# Side-chain replacements in a minibinder against a secreted Pseudomonadota protein

The surface this binder covers is built mostly from β-strands, with valine, leucine and aromatic side chains exposed among small polar ones. It belongs to a secreted protein from Pseudomonadota. The binder, an 83-residue minibinder, lays three strands of its own across it.

Target sequence: MQRQSRLLMGGLAIAGLLVSPALRAQDISSLPLPLQDKIAVAKEACAEFDGGEFALGWGAIERVDLDGDLVADWVLNESGFACSSAVSVYGGTGGNMSHFLVDGQVSSLLNQGWEVVSHGRYRVVLANVHGSQCDGINPTPCVTSSVWDGEAKEWRSASADWE

Starting binder sequence: MKIKSKVEKDEEFEELLKELPKIIEEAIEEFLSSKKKKGIQISEFKTPKKIFLVIILLEKDKKGEIKFIPFFIAYKNKENLNQ

In silico complex, binder last:
């Protein structure tokens, strides 16, 4: 199984300072509304645990071209969510939810890490998922492959269970 | 070899299956030349009605054997269907 390996870190302290404070404050209000709604739900869930404080951590918000139109799309990763009162609210044996916004539509995938591979006009989402999604017998994590079909407005995939 | 597919198994998919051994062999050769332990090879196979994206995940195990998993994703081939 592979961790998300996309390096989103900038330079050291100065680049991190300029990016981190602005990202937290501006990224939530600048996110498309469907993703803001996901965060609102996550904040409410955290608060239910002893008045917990929600925070966005590193890697919670990503910009990546998902459909090959050379315009970055939004992804919200719950693996980057933090709750001060509960360590594992947003994850489990299948990993964490990621919410992919393409063409105004949110599609969600429970994953143990994902990446995008480019091939010509195609962008392929490769995701590590719970083994039950691949052959149903072996809990060993497996990899799925998915590509956005802009005409059908759906993910075409091998063995991925998009929500 | 496991073949994972949510693709309709029609005549054009059967055409792909005839070429698949060559596509896999080329992917393995390219993977071996990279000297990586894990790799991804992607090929496009065009037919009159469909374009297949063939995604091959490759891994070299501790015994030196190559394991691979092909995936298939199909699209409408607009270049040959626009008449």
């Amino acid at each position: 199984m592979q961790r998300q390996s996309r390096l989103l870190m900038g330079g050291l302290a100065i680049a991190g300072l300029l990016v981190s404070p602005a990202l937290r404050a501006q990224d939530i209000s600048s996110l498309p509304l469907p993703l803001q709604d996901k965060i609102a739900v996550a904040k409410e869930a955290c608060a239910e645990f002893d008045g917990g404080e929600f925070a966005l951590g590193w890697g919670a918000i990503e910009r990546v071209d998902l459909d090959g139109d050379l315009v970055a799309d939004w992804v919200l990763n719950e693996s980057g969510f933090a709750c001060s009162s509960a360590v594992s609210v947003y994850g489990g044996t299948g990993g964490n939810m990621s919410h992919f916004l393409v063409d105004g539509q949110v599609s969600s995938l429970l994953n143990q890490g994902w990446e995008v591979v480019s091939h010509g006009r195609y962008r392929v989402v490769l995701a590590n998922v719970h083994g039950s999604q691949c052959d149903g017998i072996n809990p060993t994590p497996c990899v799925t492959s998915s590509v956005w079909d802009g005409e059908a407005k759906e993910w075409r995939s091998a063995s991925a269970d998009w929500e | 070899m496991k073949i994972k597919s949510k693709v309709e198994k029609d005549e054009e998919f059967e055409e792909l299956l005839k070429e698949l051994p060559k596509i896999i062999e080329e992917a393995i050769e390219e993977f071996l030349s990279s000297k990586k332990k894990k790799g991804i090879q992607i090929s496009e196979f065009k037919t009159p009605k469909k374009i297949f994206l063939v995604i091959i995940l490759l891994e070299k195990d501790k015994k030196g054997e190559i394991k691979f998993i092909p995936f298939f994703i199909a699209y409408k081939n607009k270049e040959n269907l626009n008449q």

Nothing here is measured: all structures and all effects on binding are computed predictions. Each mutant is made from the baseline, meaning the best design so far, and compared with it. Replacements carry forward only when a mutant becomes the new baseline.

## 1. Leu53Trp

Leu53Trp may render the binder far less potent than the starting baseline, according to the prediction. Leu53, on the binder's second strand, rests against target Tyr122. The mutant cannot be placed reliably on the target, which suggests that the bulky indole does not fit where leucine does.

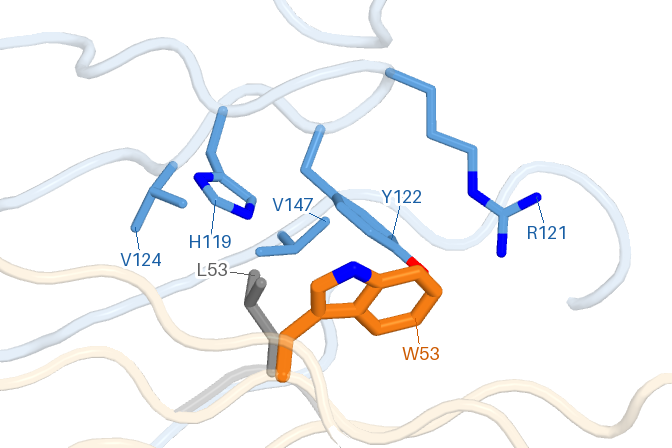
Leu53Trp overlaid on the baseline pose, with the old side chain gray, the new one orange and target residues, including Tyr122 and Val124, blue. Dashes in these pictures mark polar contacts in a single prediction; the text follows the consensus of the predictions, so the two can differ.

## 2. Ile42Tyr and Ile73Gln

Predicted binding after Ile42Tyr and Ile73Gln is worse than that of the baseline. Ile42, on the binder's first strand, touches target Val117 and His119, while Ile73, on its third, covers target Ser145, Ser146 and Val147. The mutant has no dependable bound structure. Added bulk at one site or added polarity at the other could be responsible.

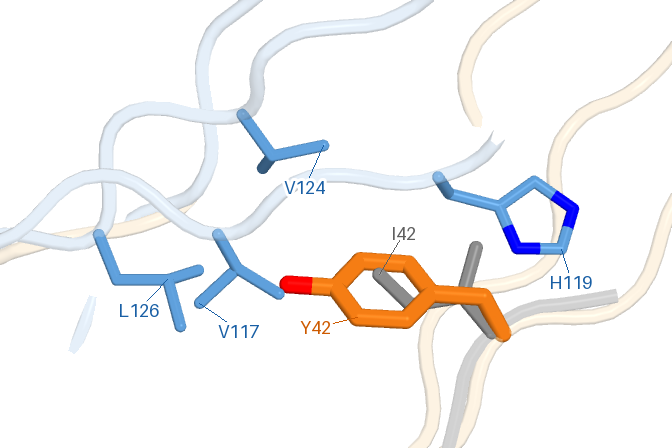
Ile42Tyr overlaid on the baseline pose, near target Val117 and His119.

## 3. Leu57Ala

Once Leu57Ala is introduced, the design is expected to become a weaker binder. The second-strand leucine reaches target Val143, whereas alanine meets target Trp162 as the binder repositions. Binder Ile73 also loses target Ser145. The longer side chain probably helps keep the sheet seated.

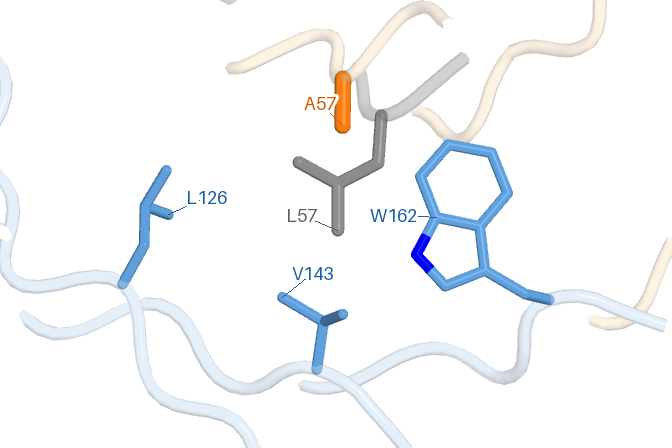
Leu57Ala with target Leu126, Val143 and Trp162.

## 4. Leu53Lys

Versus the baseline, Leu53Lys is predicted to bind far worse. With a charged chain replacing the leucine against target Tyr122, the binder's placement is again uncertain. Since tryptophan and lysine both fare badly, the site seems to need a side chain that is both compact and nonpolar.

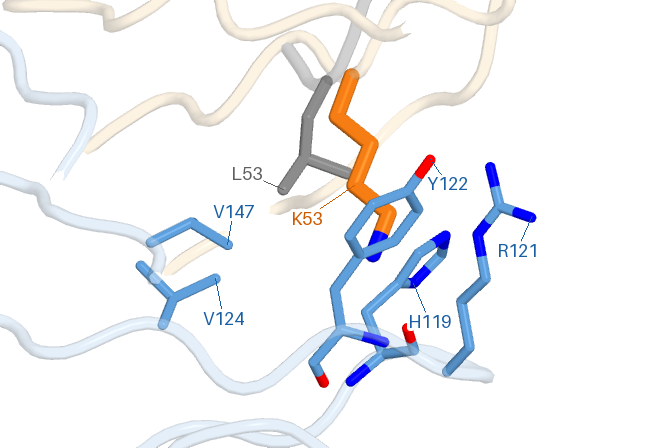
Leu53Lys overlaid on the baseline pose, near target Arg121 and Tyr122.

## 5. Tyr75Gly

Introducing Tyr75Gly is predicted to lower binding. Tyr75, on the binder's third strand, lies against target Tyr122 and Val147, and the mutant yields no trustworthy complex. Glycine removes the ring and makes a strand more flexible, and either effect may contribute.

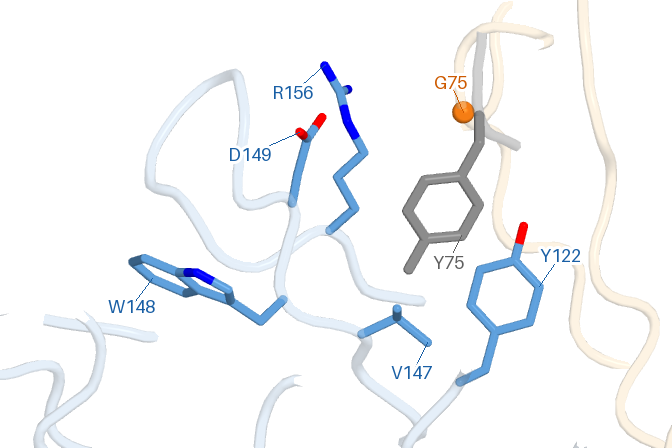
Tyr75Gly with target Tyr122 and Val147.

## 6. Tyr75Phe

Tyr75Phe may render the binder far more potent than the baseline, as modelled. Phenylalanine keeps target Tyr122 and Val147 and adds target Asp149 and Arg156. The binder settles differently, so that its Met1 meets target Phe100 and Trp155 and forms a backbone hydrogen bond with target Ser108.

Read alongside glycine, this suggests that the ring is useful while its hydroxyl, costly to bury without a partner, is a hindrance. This mutant becomes the baseline.

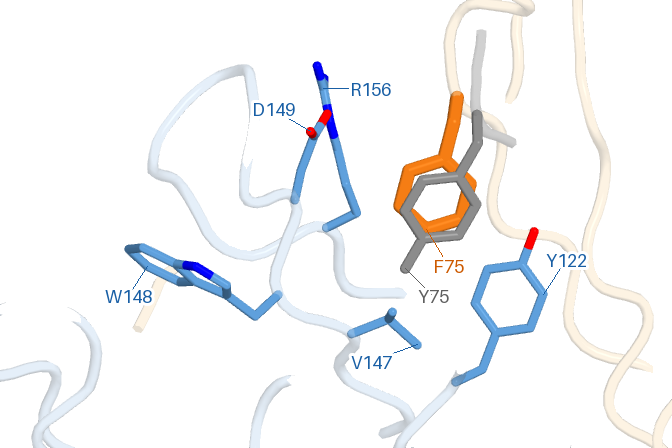
Tyr75Phe with target Tyr122, Val147, Asp149 and Arg156.

## 7. Glu59Lys

Computed binding after Glu59Lys is better than that of the baseline. The second-strand glutamate touches target Trp162. Lysine keeps that contact and also reaches Glu163, the target's last residue, and a positive charge plausibly suits this acidic chain end. Glu59Lys joins Tyr75Phe in the baseline.

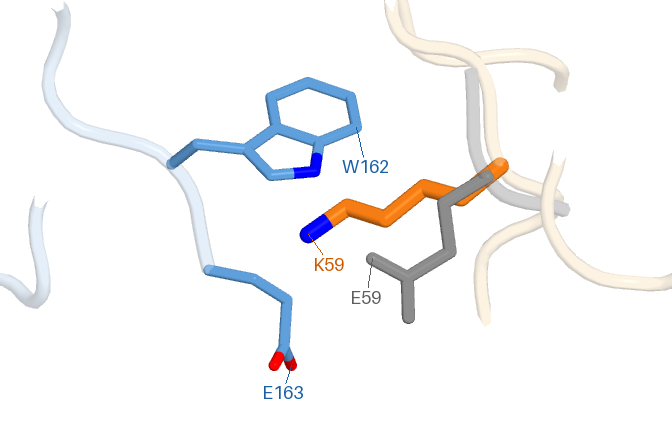
Glu59Lys with target Trp162 and Glu163.

## 8. Ile42Gln and Leu58Trp

Once Ile42Gln and Leu58Trp are introduced, predicted binding becomes much weaker. In this baseline, binder Ile42 contacts target Val117, His119 and Val124. Glutamine retains the histidine contact, including a backbone hydrogen bond, but loses both valines. Binder position 58 only grazes target Trp162 before and after. Lost nonpolar packing at 42 is a plausible cause, although the pairing prevents a firm assignment.

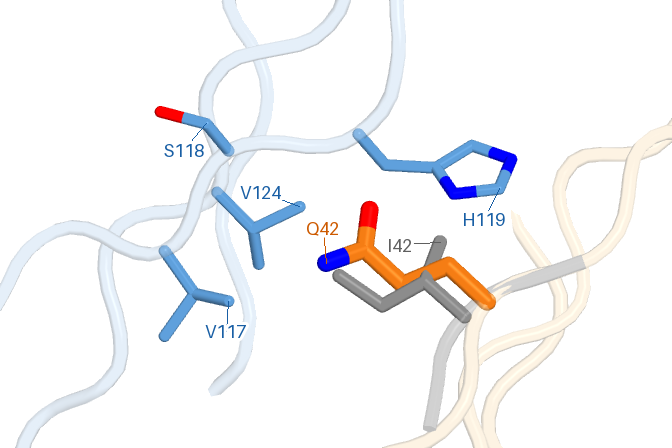
Ile42Gln with target Val117, His119 and Val124.

## 9. Ile40Glu and Ser43Lys

Versus the baseline, the mutant with Ile40Glu and Ser43Lys is expected to bind worse. Both sit on the binder's first strand. Glutamate keeps isoleucine's contacts with target Val117 and Leu126, but brings a negative charge near target Glu115. Binder position 43 hardly reaches target His119 in either form. Repulsion is a reasonable explanation, though neither replacement is tested alone.

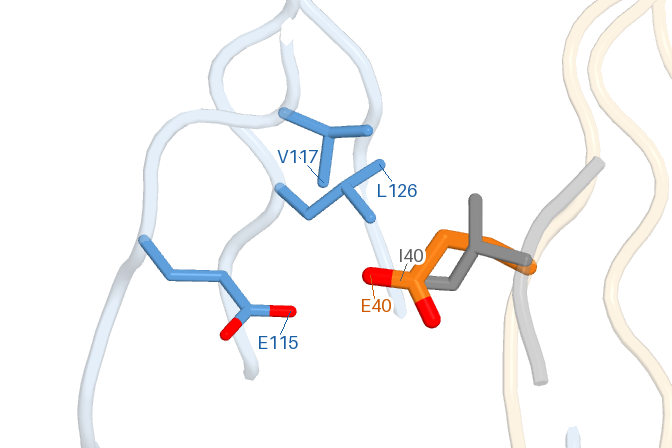
Ile40Glu with target Glu115, Val117 and Leu126.

## 10. Phe71Asp

Introducing Phe71Asp lowers computed binding. The third-strand phenylalanine spans target Val143, Ser145, Ala158, Ser159 and Ala160. Aspartate stays against Ala158 and hydrogen bonds to the backbone of Ser159, but gives up the rest. The new bond apparently cannot make up for the ring's broad coverage.

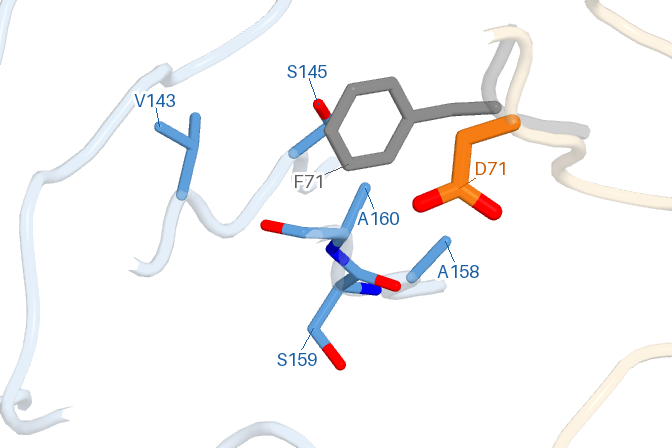
Phe71Asp with target Val143, Ala158 and Ser159.

## 11. Ile51Trp

Ile51Trp may render the binder less potent than the baseline, by prediction. The second-strand isoleucine only brushes target Arg121 and Tyr122, and tryptophan brushes just the latter. Elsewhere, binder Ile40 trades target Leu126 for Val124, and binder Ile42 trades target Val117 for Tyr122. Bulk at the rim may therefore disturb packing farther in.

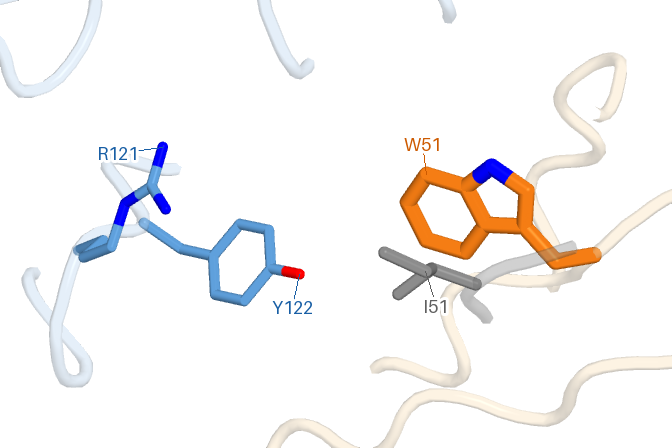
Ile51Trp with target Arg121 and Tyr122.

## 12. Lys59Tyr

Modelled binding after Lys59Tyr is far worse than that of the baseline. Tyrosine still lies against target Trp162 but loses Glu163, and binder Ile42 and Ile69 lose target Val124 and Ala160, respectively. Like the comparison with glutamate, this points to the value of a flexible, positive side chain here.

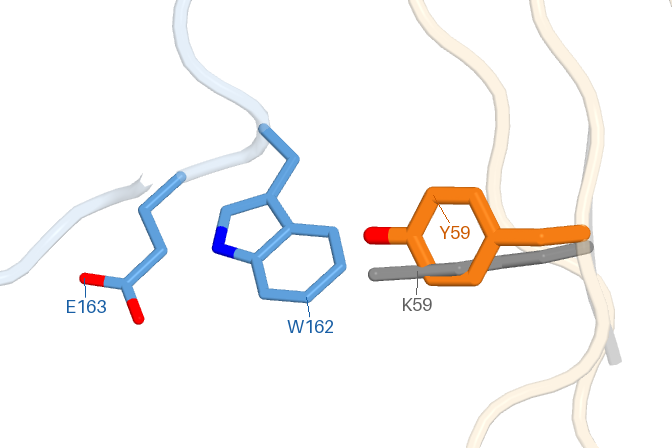
Lys59Tyr with target Trp162 and Glu163.

## 13. Ser5Asn and Lys59Pro

Once Ser5Asn and Lys59Pro are introduced, the design is predicted to become a much weaker binder. Ser5, in the binder's N-terminal loop, hydrogen bonds to the backbone of target Ser157, while binder Lys59 meets target Trp162 and Glu163. The mutant's position is too uncertain to read new contacts. Proline lacks both the charge and a backbone NH for strand pairing, but asparagine may contribute too.

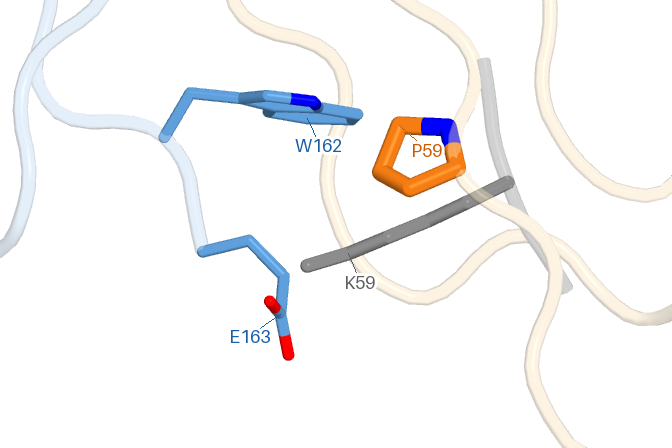
Lys59Pro overlaid on the baseline pose, near target Trp162 and Glu163.

## 14. Ile3Phe and Lys59Pro

Versus the baseline, the mutant with Ile3Phe and Lys59Pro binds far worse in the prediction. In the binder's N-terminal loop, phenylalanine keeps isoleucine's contacts with target Leu109, Gln133 and Thr144. Proline keeps target Trp162 but loses Glu163, and binder Met1 and Ser5 lose hydrogen bonds to the target. Proline is common to this mutant and the previous one, which makes it the likelier cause without isolating it.

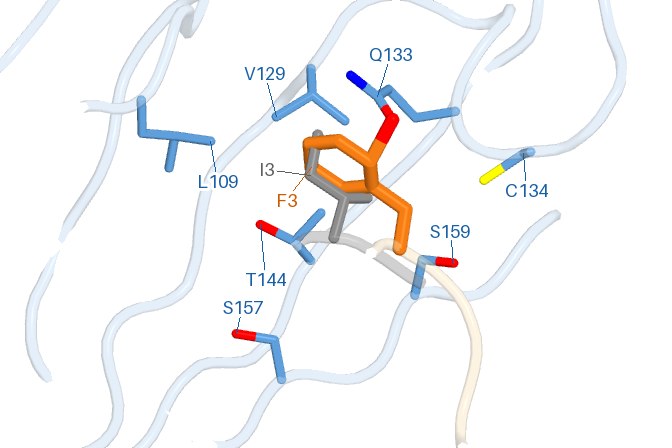
Ile3Phe with target Leu109, Gln133 and Thr144.

## 15. Leu58Tyr

Introducing Leu58Tyr is expected to lower binding. Either side chain at this second-strand position makes only glancing contact with target Trp162. Farther away, binder Lys2 and Ser5 lose hydrogen bonds to target Ser157, and binder Ile3 leaves target Gln133. The local contacts do not explain the result.

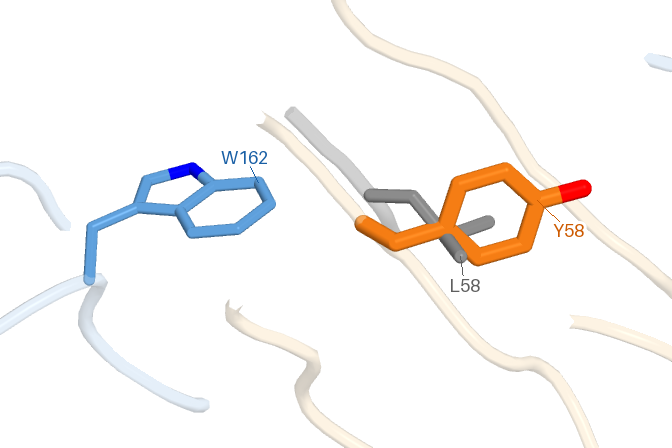
Leu58Tyr with target Trp162.

## 16. Ile40Val and Phe72Ile

Ile40Val and Phe72Ile together may render the binder more potent than the baseline, as computed. Valine preserves the contacts with target Val117 and Leu126, while position 72, on the binder's third strand, scarcely meets target Ala158 before or after. Both new residues are β-branched and suit strands, but the contacts offer no clear explanation, and neither replacement can be credited alone. Both enter the baseline.

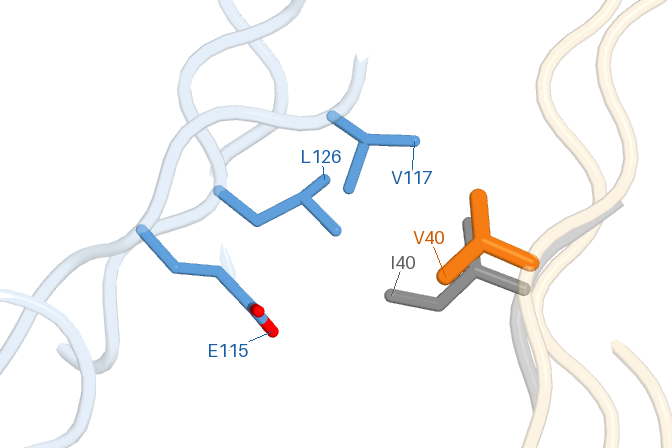
Ile40Val with target Glu115, Val117 and Leu126.

## 17. Ile3Thr

Predicted binding after Ile3Thr is on par with that of the baseline. Binder Ile3 now rests on target Gln133 and makes a backbone hydrogen bond to target Ser159, whereas threonine only skims target Gln133, Ser157 and Ala158. This loop residue's contacts seem to contribute little. The baseline keeps isoleucine.

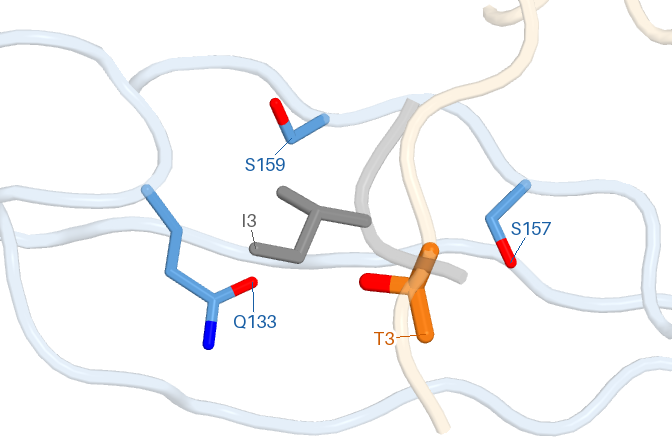
Ile3Thr with target Gln133, Ser157 and Ser159.

## What this target wants from a binder

The best design overall is mutant 16, which carries Ile40Val, Glu59Lys, Phe72Ile and Tyr75Phe. It is predicted to bind far better than the start, and its interface is modelled with confidence.

Final binder sequence: MKIKSKVEKDEEFEELLKELPKIIEEAIEEFLSSKKKKGVQISEFKTPKKIFLVIILLKKDKKGEIKFIPFIIAFKNKENLNQ

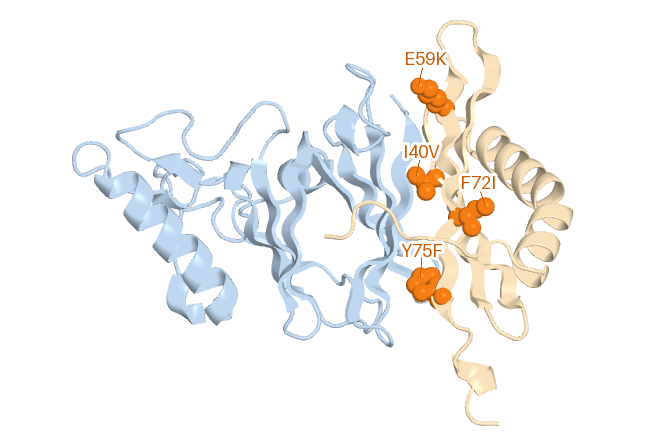
The final complex, with the target pale blue, the binder pale orange and the side chains that differ from the start as orange spheres.

The predictions favor a sheet with a nonpolar face of well-matched side chains. Aliphatic residues at binder positions 40, 42, 53, 55 and 57 cover target Val117, Tyr122, Val124 and Leu126. On the third strand, binder Phe71 spreads over small target residues, while binder Ile73 and Phe75 meet target Val147 and Arg156. At position 75, phenylalanine is much preferred to tyrosine.

At the edge, the predictions favor lysine at binder position 59, beside target Trp162 and Glu163. The binder's N-terminal loop adds hydrogen bonds to target Ser108 and Ser157, and tolerates threonine at position 3.

The predictions argue against charge in the nonpolar face, as at binder positions 53 and 71, against cutting back the side chains at 57 or 75, and against large aromatics at 51, 53, 58 or 59. Polar residues at 40, 42 and 73 and proline at 59 also look unfavorable, though that evidence comes only from paired replacements.